# Residue changes in a minibinder against a CheW-like domain

Target, a CheW-like domain-containing protein from Erythrobacteraceae (possibly a single domain of it): MTGDLFLVAEIGGRTVAVPAADVASVSELEKTTAVPGAPEWIEGIGTQRSRALTVIDACKAIGIEGPDDGQVPDARCIVFVCEGHQYALRCDRILDVTPAESLSGEAPKGLGALWLTATAGVVETAFGPALRLDLPACVAGPDRIAA

Starting design, a minibinder of 94 residues: MSKEKRDLKDVYINLYLQAYKGNLEKKKEAAKAFIKLYDFILENVELSKENFKELKKRKKEFEKELDKYLKSEDEEEVEEFIDRLVKAIRRVMN

In silico complex, binder last:
Amino acid sequence: MTGDLFLVAEIGGRTVAVPAADVASVSELEKTTAVPGAPEWIEGIGTQRSRALTVIDACKAIGIEGPDDGQVPDARCIVFVCEGHQYALRCDRILDVTPAESLSGEAPKGLGALWLTATAGVVETAFGPALRLDLPACVAGPDRIAA
Amino acid sequence: MSKEKRDLKDVYINLYLQAYKGNLEKKKEAAKAFIKLYDFILENVELSKENFKELKKRKKEFEKELDKYLKSEDEEEVEEFIDRLVKAIRRVMN
């Protein structure tokens, strides 16, 4: 019974869950090179075993404030594919891969529009309630709420 | 701060992802790798005497079962075996 498996992480001080089906791997990138003119949430291009990946700053992609000064993001990234392109999501910490239960019900009170549009539900995990992260929203970046 | 603990967690995470997402042959590879991970835990992680004995016993039992699942053509059966392997690890690592 391997149904609801999630990768659990922290982004902007919140616990998030990413369906394991959406994750290709968890990996530390070999190097990351900034791309002039790229949108602000695009950290640059990274490499993994000679493959290029677009590296996304998760907090900037969602449009929220990053961690406190001096806090170093996780060296590992969440590697995923969206619309045929490879991405790596840079987050605060990657915690675990674990079975967890999707919850029906309302989103937490006070969750702003930026989190709401980046979230596809709530998951109860061993680390407590987690926001189910929508990876395409992270690719789209903070302007996704415009219009 | 232990590099071995971080390396252990990375291996565990990616093996579990492989077991979940992979085809039948990738799931079998993951099962074999999880059993090898038992050796790493027994050699490098500080466990209580009771947990050490339990994990060592479970490793031997899973090794005897492994040939059955390597010959299996039932993907769900192999997945259930992997769930048992993971559960035993999680019990002693918590």
């Amino acid at each position: 019974m391997t149904g609801d498996l999630f990768l659990v992480a922290e982004i902007g001080g919140r616990t998030v869950a990413v369906p394991a089906a959406d994750v290709a791997s968890v990996s530390e990138l070999e190097k990351t090179t900034a791309v002039p003119g790229a949108p602000e949430w695009i950290e640059g291009i990274g490499t993994q075993r000679s493959r290029a990946l677009t590296v996304i700053d998760a907090c900037k992609a969602i449009g929220i404030e990053g961690p406190d000064d001096g806090q170093v993001p996780d060296a590992r990234c969440i590697v995923f594919v969206c619309e045929g392109h490879q991405y790596a999501l840079r987050c605060d910490r990657i915690l675990d891969v674990t079975p967890a239960e999707s919850l029906s019900g309302e989103a937490p009170k006070g969750l702003g529009a930026l989190w709401l549009t980046a979230t596809a539900g709530v998951v109860e995990t061993a680390f407590g309630p987690a926001l189910r992260l929508d990876l395409p929203a992270c690719v789209a970046g903070p302007d996704r709420i415009a219009a | 701060m232990s590099k071995e603990k971080r390396d252990l967690k990375d291996v565990y995470i990616n093996l579990y992802l492989q077991a979940y997402k992979g085809n039948l042959e990738k799931k079998k590879e993951a099962a074999k790798a999880f059993i090898k991970l038992y050796d790493f835990i027994l050699e490098n992680v500080e466990l209580s005497k009771e947990n050490f004995k339990e994990l060592k016993k479970r490793k031997k039992e899973f090794e005897k079962e492994l040939d059955k699942y390597l010959k299996s053509e039932d993907e769900e059966e192999v997945e259930e075996f992997i769930d048992r392997l993971v559960k035993a690890i999680r019990r002693v690592m918590n």

The site combines the target's strands around S25–V26 and L95–V97 with helical A20 and A21, nearby R76 and the N-terminal segment. Binder helix 1 runs across this surface. Its I13, Y16, L17 and Y20 meet mostly nonpolar side chains, while its K9, N14 and K21 hydrogen-bond to the target backbone. Binder helix 4 reaches target M1 and D96.

All structures and effects on binding described here are computed, and none has been measured. Each mutant is built on and compared with the current lead, which is initially the starting design.

## 1. D7K and E79D

The first mutant reverses a charge on binder helix 1 and shortens an acidic side chain on helix 4. Neither D7 nor E79 has a steady contact with the target. The modelled interface improves, and the mutant becomes the current lead. D79 grazes target M1, while K7 makes no lasting contact. Elsewhere, binder K9 settles against target L95, and binder R6 gains a salt bridge to target D74 while nearing the like-charged R76. These contacts may explain the gain, but neither change can be credited alone.

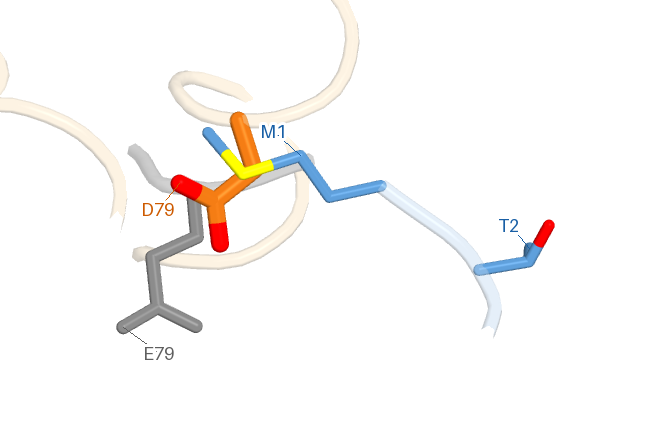
The E79D change, with the old side chain in gray, the new one in orange and target M1 and T2 in blue. Each close-up shows one of several predicted models, with close polar atoms joined by dashes; the description keeps to bonds found in a majority of the models.

## 2. E4I

Isoleucine replaces binder E4, a helix 1 residue with no stable target partner. The mutant ranks worse and is dropped. I4 also stays off the target. Binder N14 gains contact with target V26, but binder K9 and L17 lose their packing against target L95 and V23, respectively, which suggests a small readjustment of the helix.

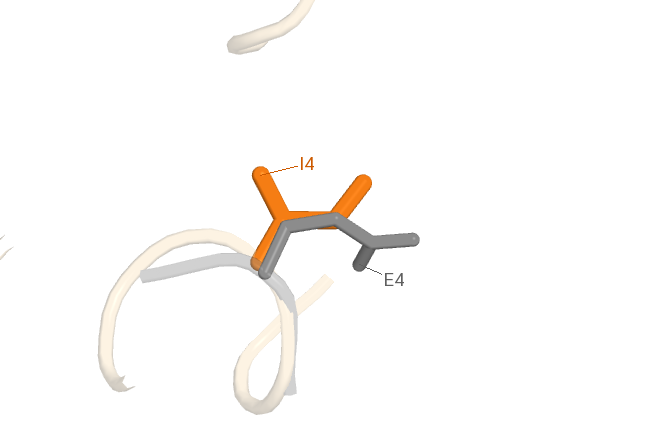
The E4I change, with no target residue close enough to be drawn.

## 3. D10N

Binder D10, on helix 1, touches target V26 and forms a salt bridge with target R76, close to the acidic E28. With neutral asparagine in its place, the design is predicted to bind worse, so D10 stays. N10 still touches R76 but cannot pair with its charge, and the binder's R6 bridge to D74 and K9 packing against L95 disappear. Attraction to R76 apparently outweighs any repulsion from E28.

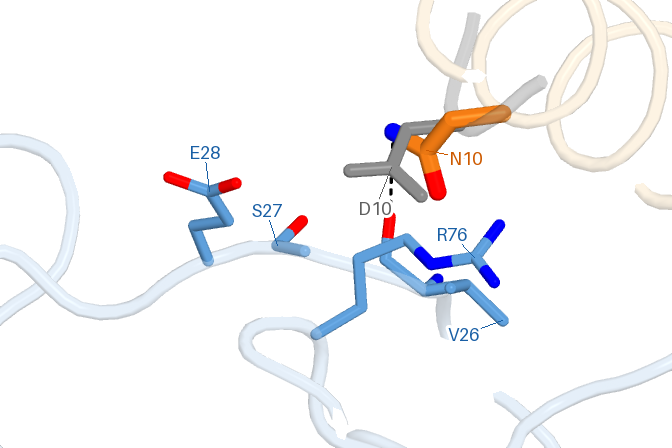
The D10N change beside target V26, S27, E28 and R76.

## 4. K21I

This change puts a branched hydrocarbon in place of binder K21, which rests against target A21 and hydrogen-bonds to the backbone of target V23. The mutant ranks far worse and is discarded. It cannot be placed reliably on the target. Isoleucine has no side-chain hydrogen-bond donor, so this end of helix 1 probably loses an anchor.

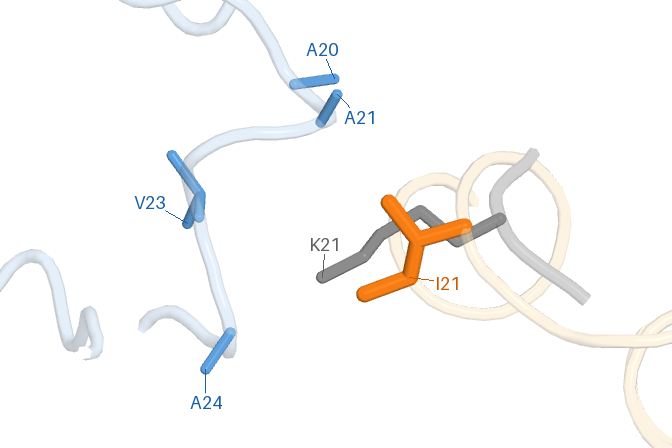
The K21I change with target A20, A21, V23 and A24.

## 5. Y12N

Binder Y12, which hydrogen-bonds from helix 1 to target D96, becomes the smaller asparagine. Predicted binding is much worse, and the current lead stands. No dependable binding geometry emerges. Asparagine can donate a hydrogen bond, but it is probably too short to reach D96, and it is also less favorable in a helix.

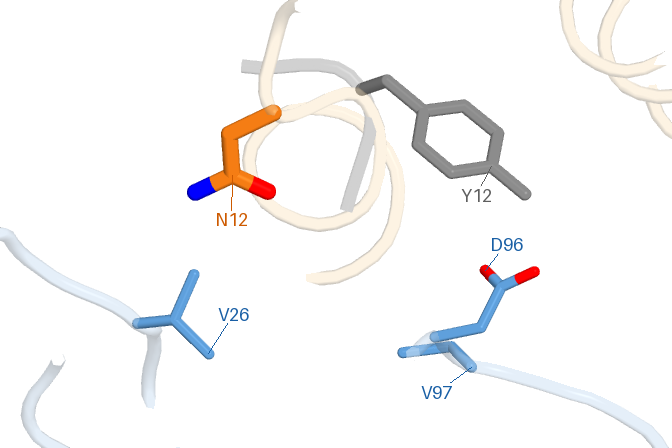
The Y12N mutant laid onto the earlier design's pose, with target V26, D96 and V97.

## 6. Y16I

On helix 1, binder Y16 lies against target L5 and V97, and here it is exchanged for isoleucine. The mutant is predicted to bind better and takes over as the current lead. I16 keeps the contact with V97 and touches target M1 instead of L5. A compact aliphatic group may fit this nonpolar patch more easily than a long ring with a polar tip.

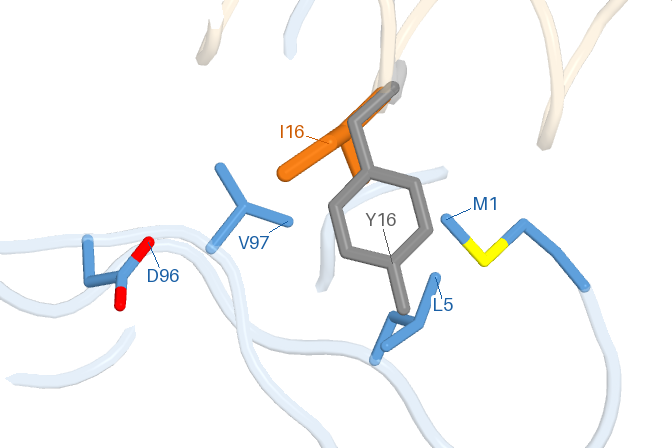
The Y16I change among target M1, L5, D96 and V97.

## 7. K21Y

Tyrosine replaces binder K21, which in the current lead touches target A21 and hydrogen-bonds to the backbone of A21 and V23. The modelled interface deteriorates sharply, and lysine is retained. The binder's placement becomes uncertain, as it does with isoleucine. Together, the two mutants suggest that neither nonpolar bulk nor a hydroxyl on a rigid ring substitutes for a flexible amine that reaches backbone carbonyls.

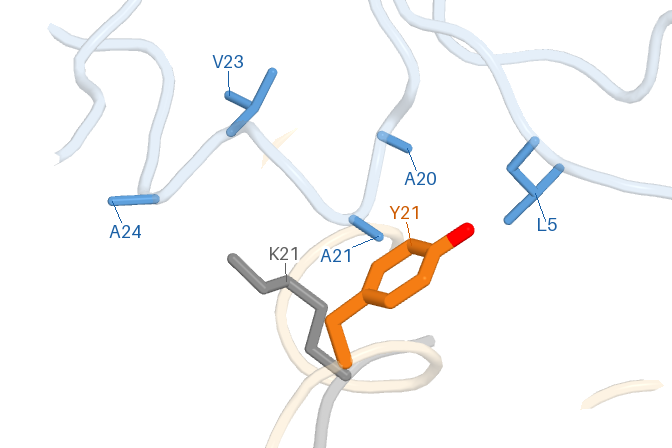
The K21Y change near target L5, A20, A21, V23 and A24.

## 8. K71N

Binder K71 sits on helix 3 without a persistent target contact and is changed to asparagine. The mutant ranks better, so N71 is carried forward. The new residue does not engage the target either, and binder R6 loses a salt bridge that it had with target E28. The contacts do not explain this gain.

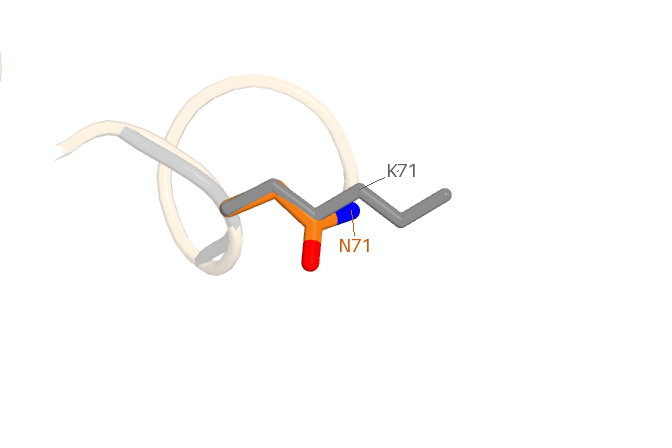
The K71N change, with no target residue within drawing range.

## 9. K5A and E46K

This mutant trims binder K5, on helix 1, to alanine and reverses the charge of E46 in a binder loop. Neither original residue engages the target steadily. The modelled interface deteriorates, and both changes are set aside. The new residues remain outside the interface, while binder R6 regains its bridge to target E28 and binder K9 reaches target R76 and the I94 backbone. Added contacts thus need not mean a better design, and the cause of the decline is unclear.

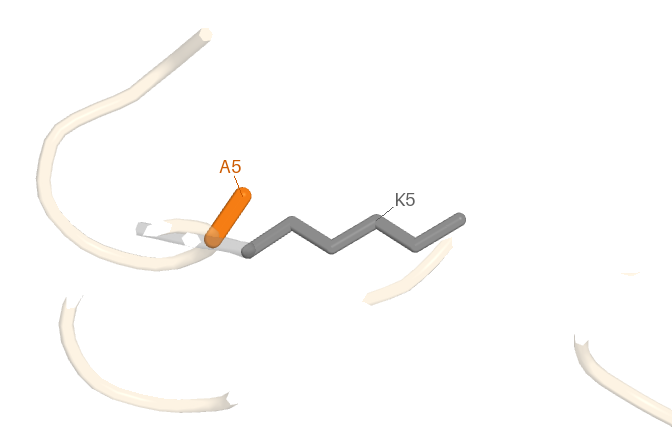
The K5A change, with no target residue near enough to appear.

## 10. D79E

Binder D79, on helix 4, now lies against target M1 and hydrogen-bonds to its backbone, partly through its own main chain. Restoring the original glutamate gives a design that is predicted to bind worse, and D79 is kept. E79 has no lasting hold on the target. Because the charge is the same, the shorter reach of aspartate probably suits the target's N-terminus better.

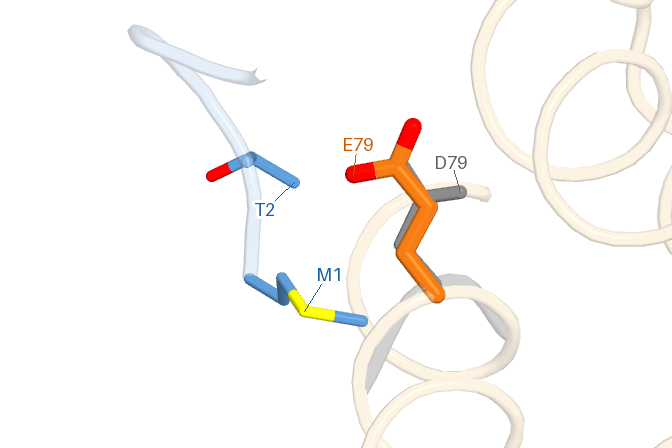
The D79E change next to target M1 and T2.

## 11. L17Y

Binder L17, on helix 1, nestles among target A20, V23 and S25, and this mutant enlarges it to tyrosine. It ranks far worse, leaving the current lead in place. The complex is too uncertain for new contacts to be assigned. The ring is probably too large for the space that leucine fills and may push the helix off the target strand.

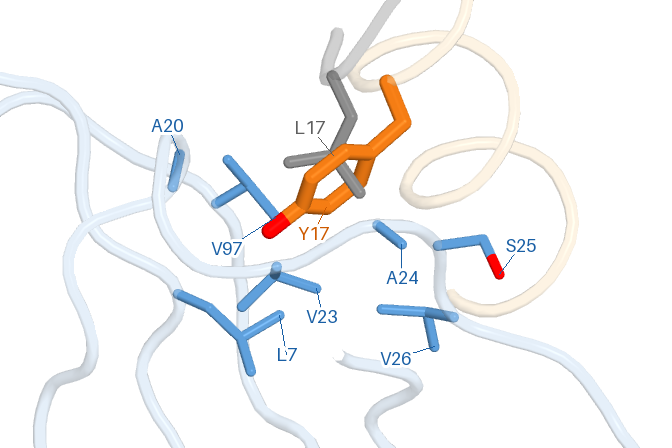
The L17Y change surrounded by target L7, A20, V23, S25 and V97.

## 12. Y38I, D83E and M93L

Of these binder positions, only D83 on helix 4 engages the target, touching M1 and hydrogen-bonding to the M1 and T2 backbone and the T2 side chain. Y38 lies on helix 2 and M93 on helix 4. The modelled interface deteriorates greatly, and none of the changes is adopted. E83 keeps only a hydrogen bond to T2, the binder shifts, and its N14 loses contact with target S25. Either the longer acid or altered packing within the binder could be responsible.

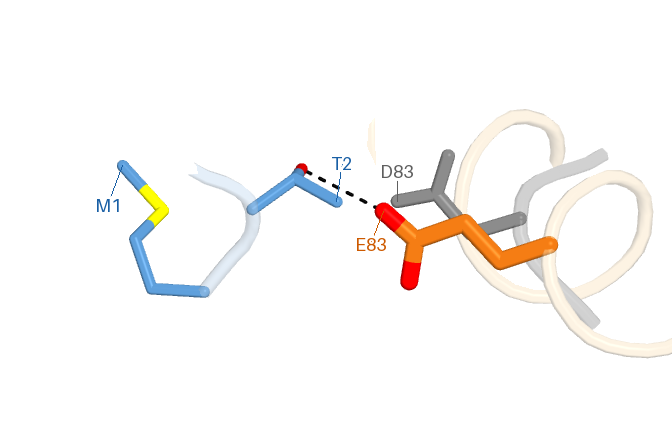
The D83E change with target M1 and T2.

## 13. I16Y

Binder I16, which touches target V97 in the current lead, returns to the starting tyrosine. The mutant is predicted to bind far worse, so isoleucine remains. Y16 reaches target L5 as well as V97, but binder Y12 and L17 lose packing against target D96 and V23, respectively, and binder R6 moves away from target R76. Consistent with mutant 6, the ring seems to fit only at its neighbors' expense.

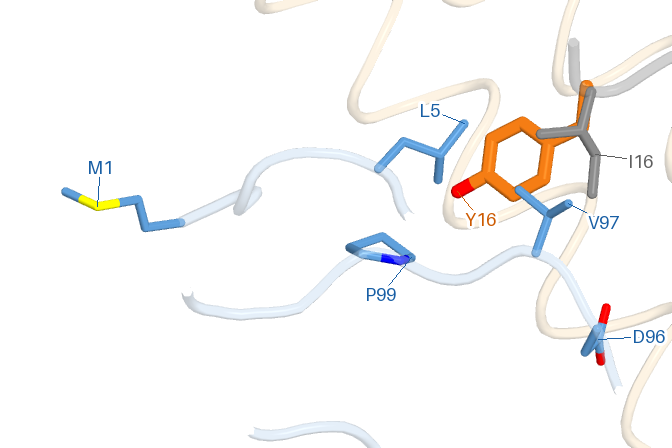
The I16Y change with target M1, L5, D96, V97 and P99.

## 14. E4I, E65L and D83E

Binder E4 on helix 1 and E65 on helix 3, neither in regular contact with the target, become nonpolar. Binder D83, hydrogen-bonded to target M1 and T2, is lengthened. The combination ranks better and becomes the current lead. I4 and L65 stay off the target, and E83 touches M1 without the former hydrogen bonds, so the contacts do not account for the improvement. E4I ranks worse alone in an earlier background, and the other changes are never isolated, which leaves the credit unassigned.

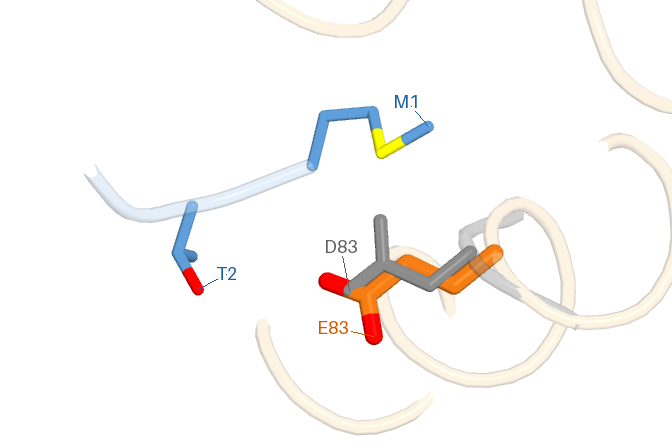
The D83E change alongside target M1 and T2.

## 15. K36D, E43K and D79E

Charges are reversed at binder K36 and E43, helix 2 residues outside the interface. Glutamate also replaces binder D79, which touches target M1 and hydrogen-bonds to its backbone. The result ranks far worse and is not retained. E79 only brushes M1, although binder K9 gains packing against target L95. The lost hydrogen bond probably contributes, as in mutant 10, and the helix 2 changes may add to the cost.

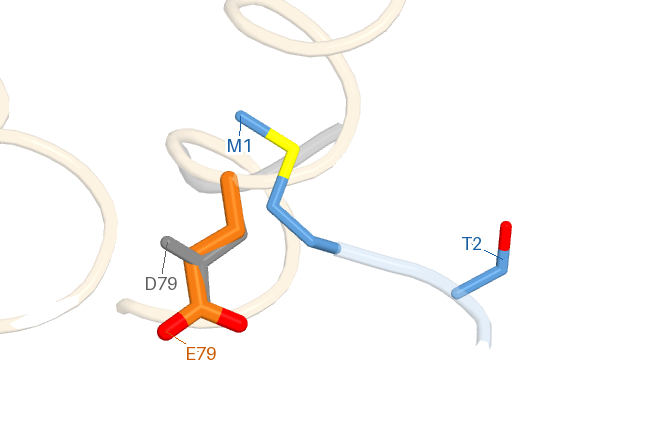
The D79E change shown with target M1 and T2.

## 16. D79E and R90I

Both changes fall on binder helix 4, where D79 holds target M1 and R90 forms a salt bridge with target D96 and a hydrogen bond to the V97 backbone. Predicted binding falls steeply, and the current lead is unchanged. The mutant has no trustworthy position on the target. Isoleucine can make neither of arginine's polar interactions, so the helix plausibly loosens at both positions, although the share due to R90I cannot be separated.

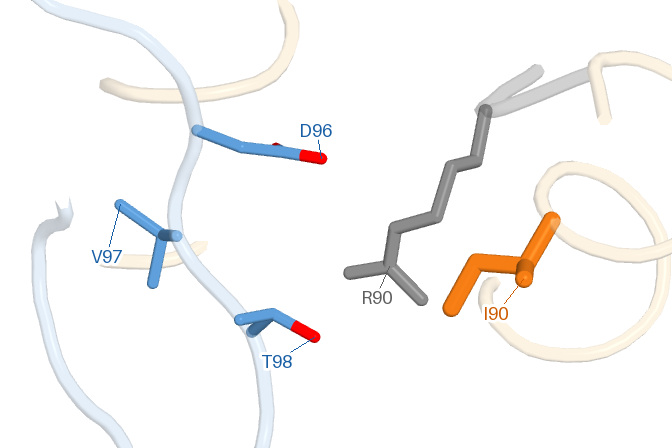
The R90I change facing target D96, V97 and T98.

## 17. N14H, L17M and K27L

On binder helix 1, N14 touches target S25 and hydrogen-bonds to the V26 backbone, while L17 contacts target A20, V23, S25 and V97. Binder K27, on helix 2, has no steady partner. With all three replaced, the modelled interface deteriorates severely, and the mutant is rejected. Its binding geometry is unresolved. Histidine may miss the backbone bond and methionine may fill leucine's space poorly, but no single change is tested here.

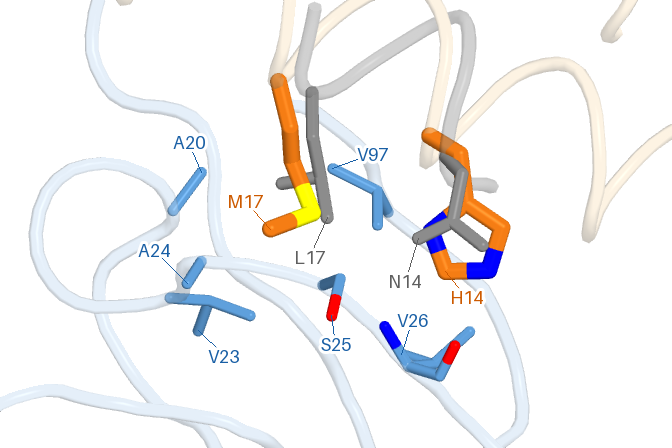
The L17M and N14H changes laid onto the earlier design's pose, with target A20, V23, A24, S25, V26 and V97.

## The final design and what the target favors

Mutant 14 is the best design overall and ranks far better than the start. It carries E4I, D7K, Y16I, E65L, K71N, E79D and D83E, and its interface is predicted with confidence.

Final sequence: MSKIKRKLKDVYINLILQAYKGNLEKKKEAAKAFIKLYDFILENVELSKENFKELKKRKKEFEKLLDKYLNSEDEEEVDEFIERLVKAIRRVMN

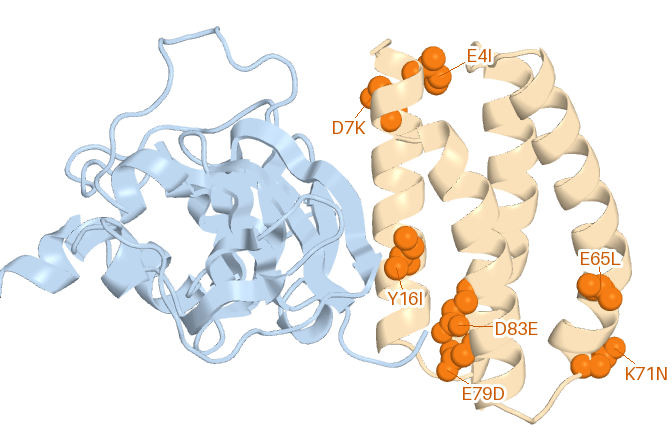
The whole final complex, with the target in pale blue, the binder in pale orange and side chains that differ from the start as orange spheres.

The predictions favor a helix that presents a closely fitted nonpolar face to target A20, V23, V26 and V97. Binder I13, I16 and L17 form this face, and Y20 extends it toward target M1 and L5. Isoleucine is preferred over tyrosine at position 16, as is leucine at 17.

Around that face, the favored polar residues match their partners in charge and reach. On binder helix 1, these are an acid at 10 for target R76, tyrosine at 12 for target D96 and lysine at 21 for the backbone near target V23. Binder R6 pairs with target D74, and binder K9 and N14 bond to the target backbone, though none of these is changed alone. On helix 4, aspartate at 79 suits target M1, and arginine at 90 links to target D96 and V97.

The predictions argue against tyrosine at binder 16 or 17, removing the charge at 10, shortening 12 to asparagine, giving up the amine at 21 and lengthening 79 to glutamate. Changes outside the interface move the ranking in both directions, so contacts alone are a poor guide to them.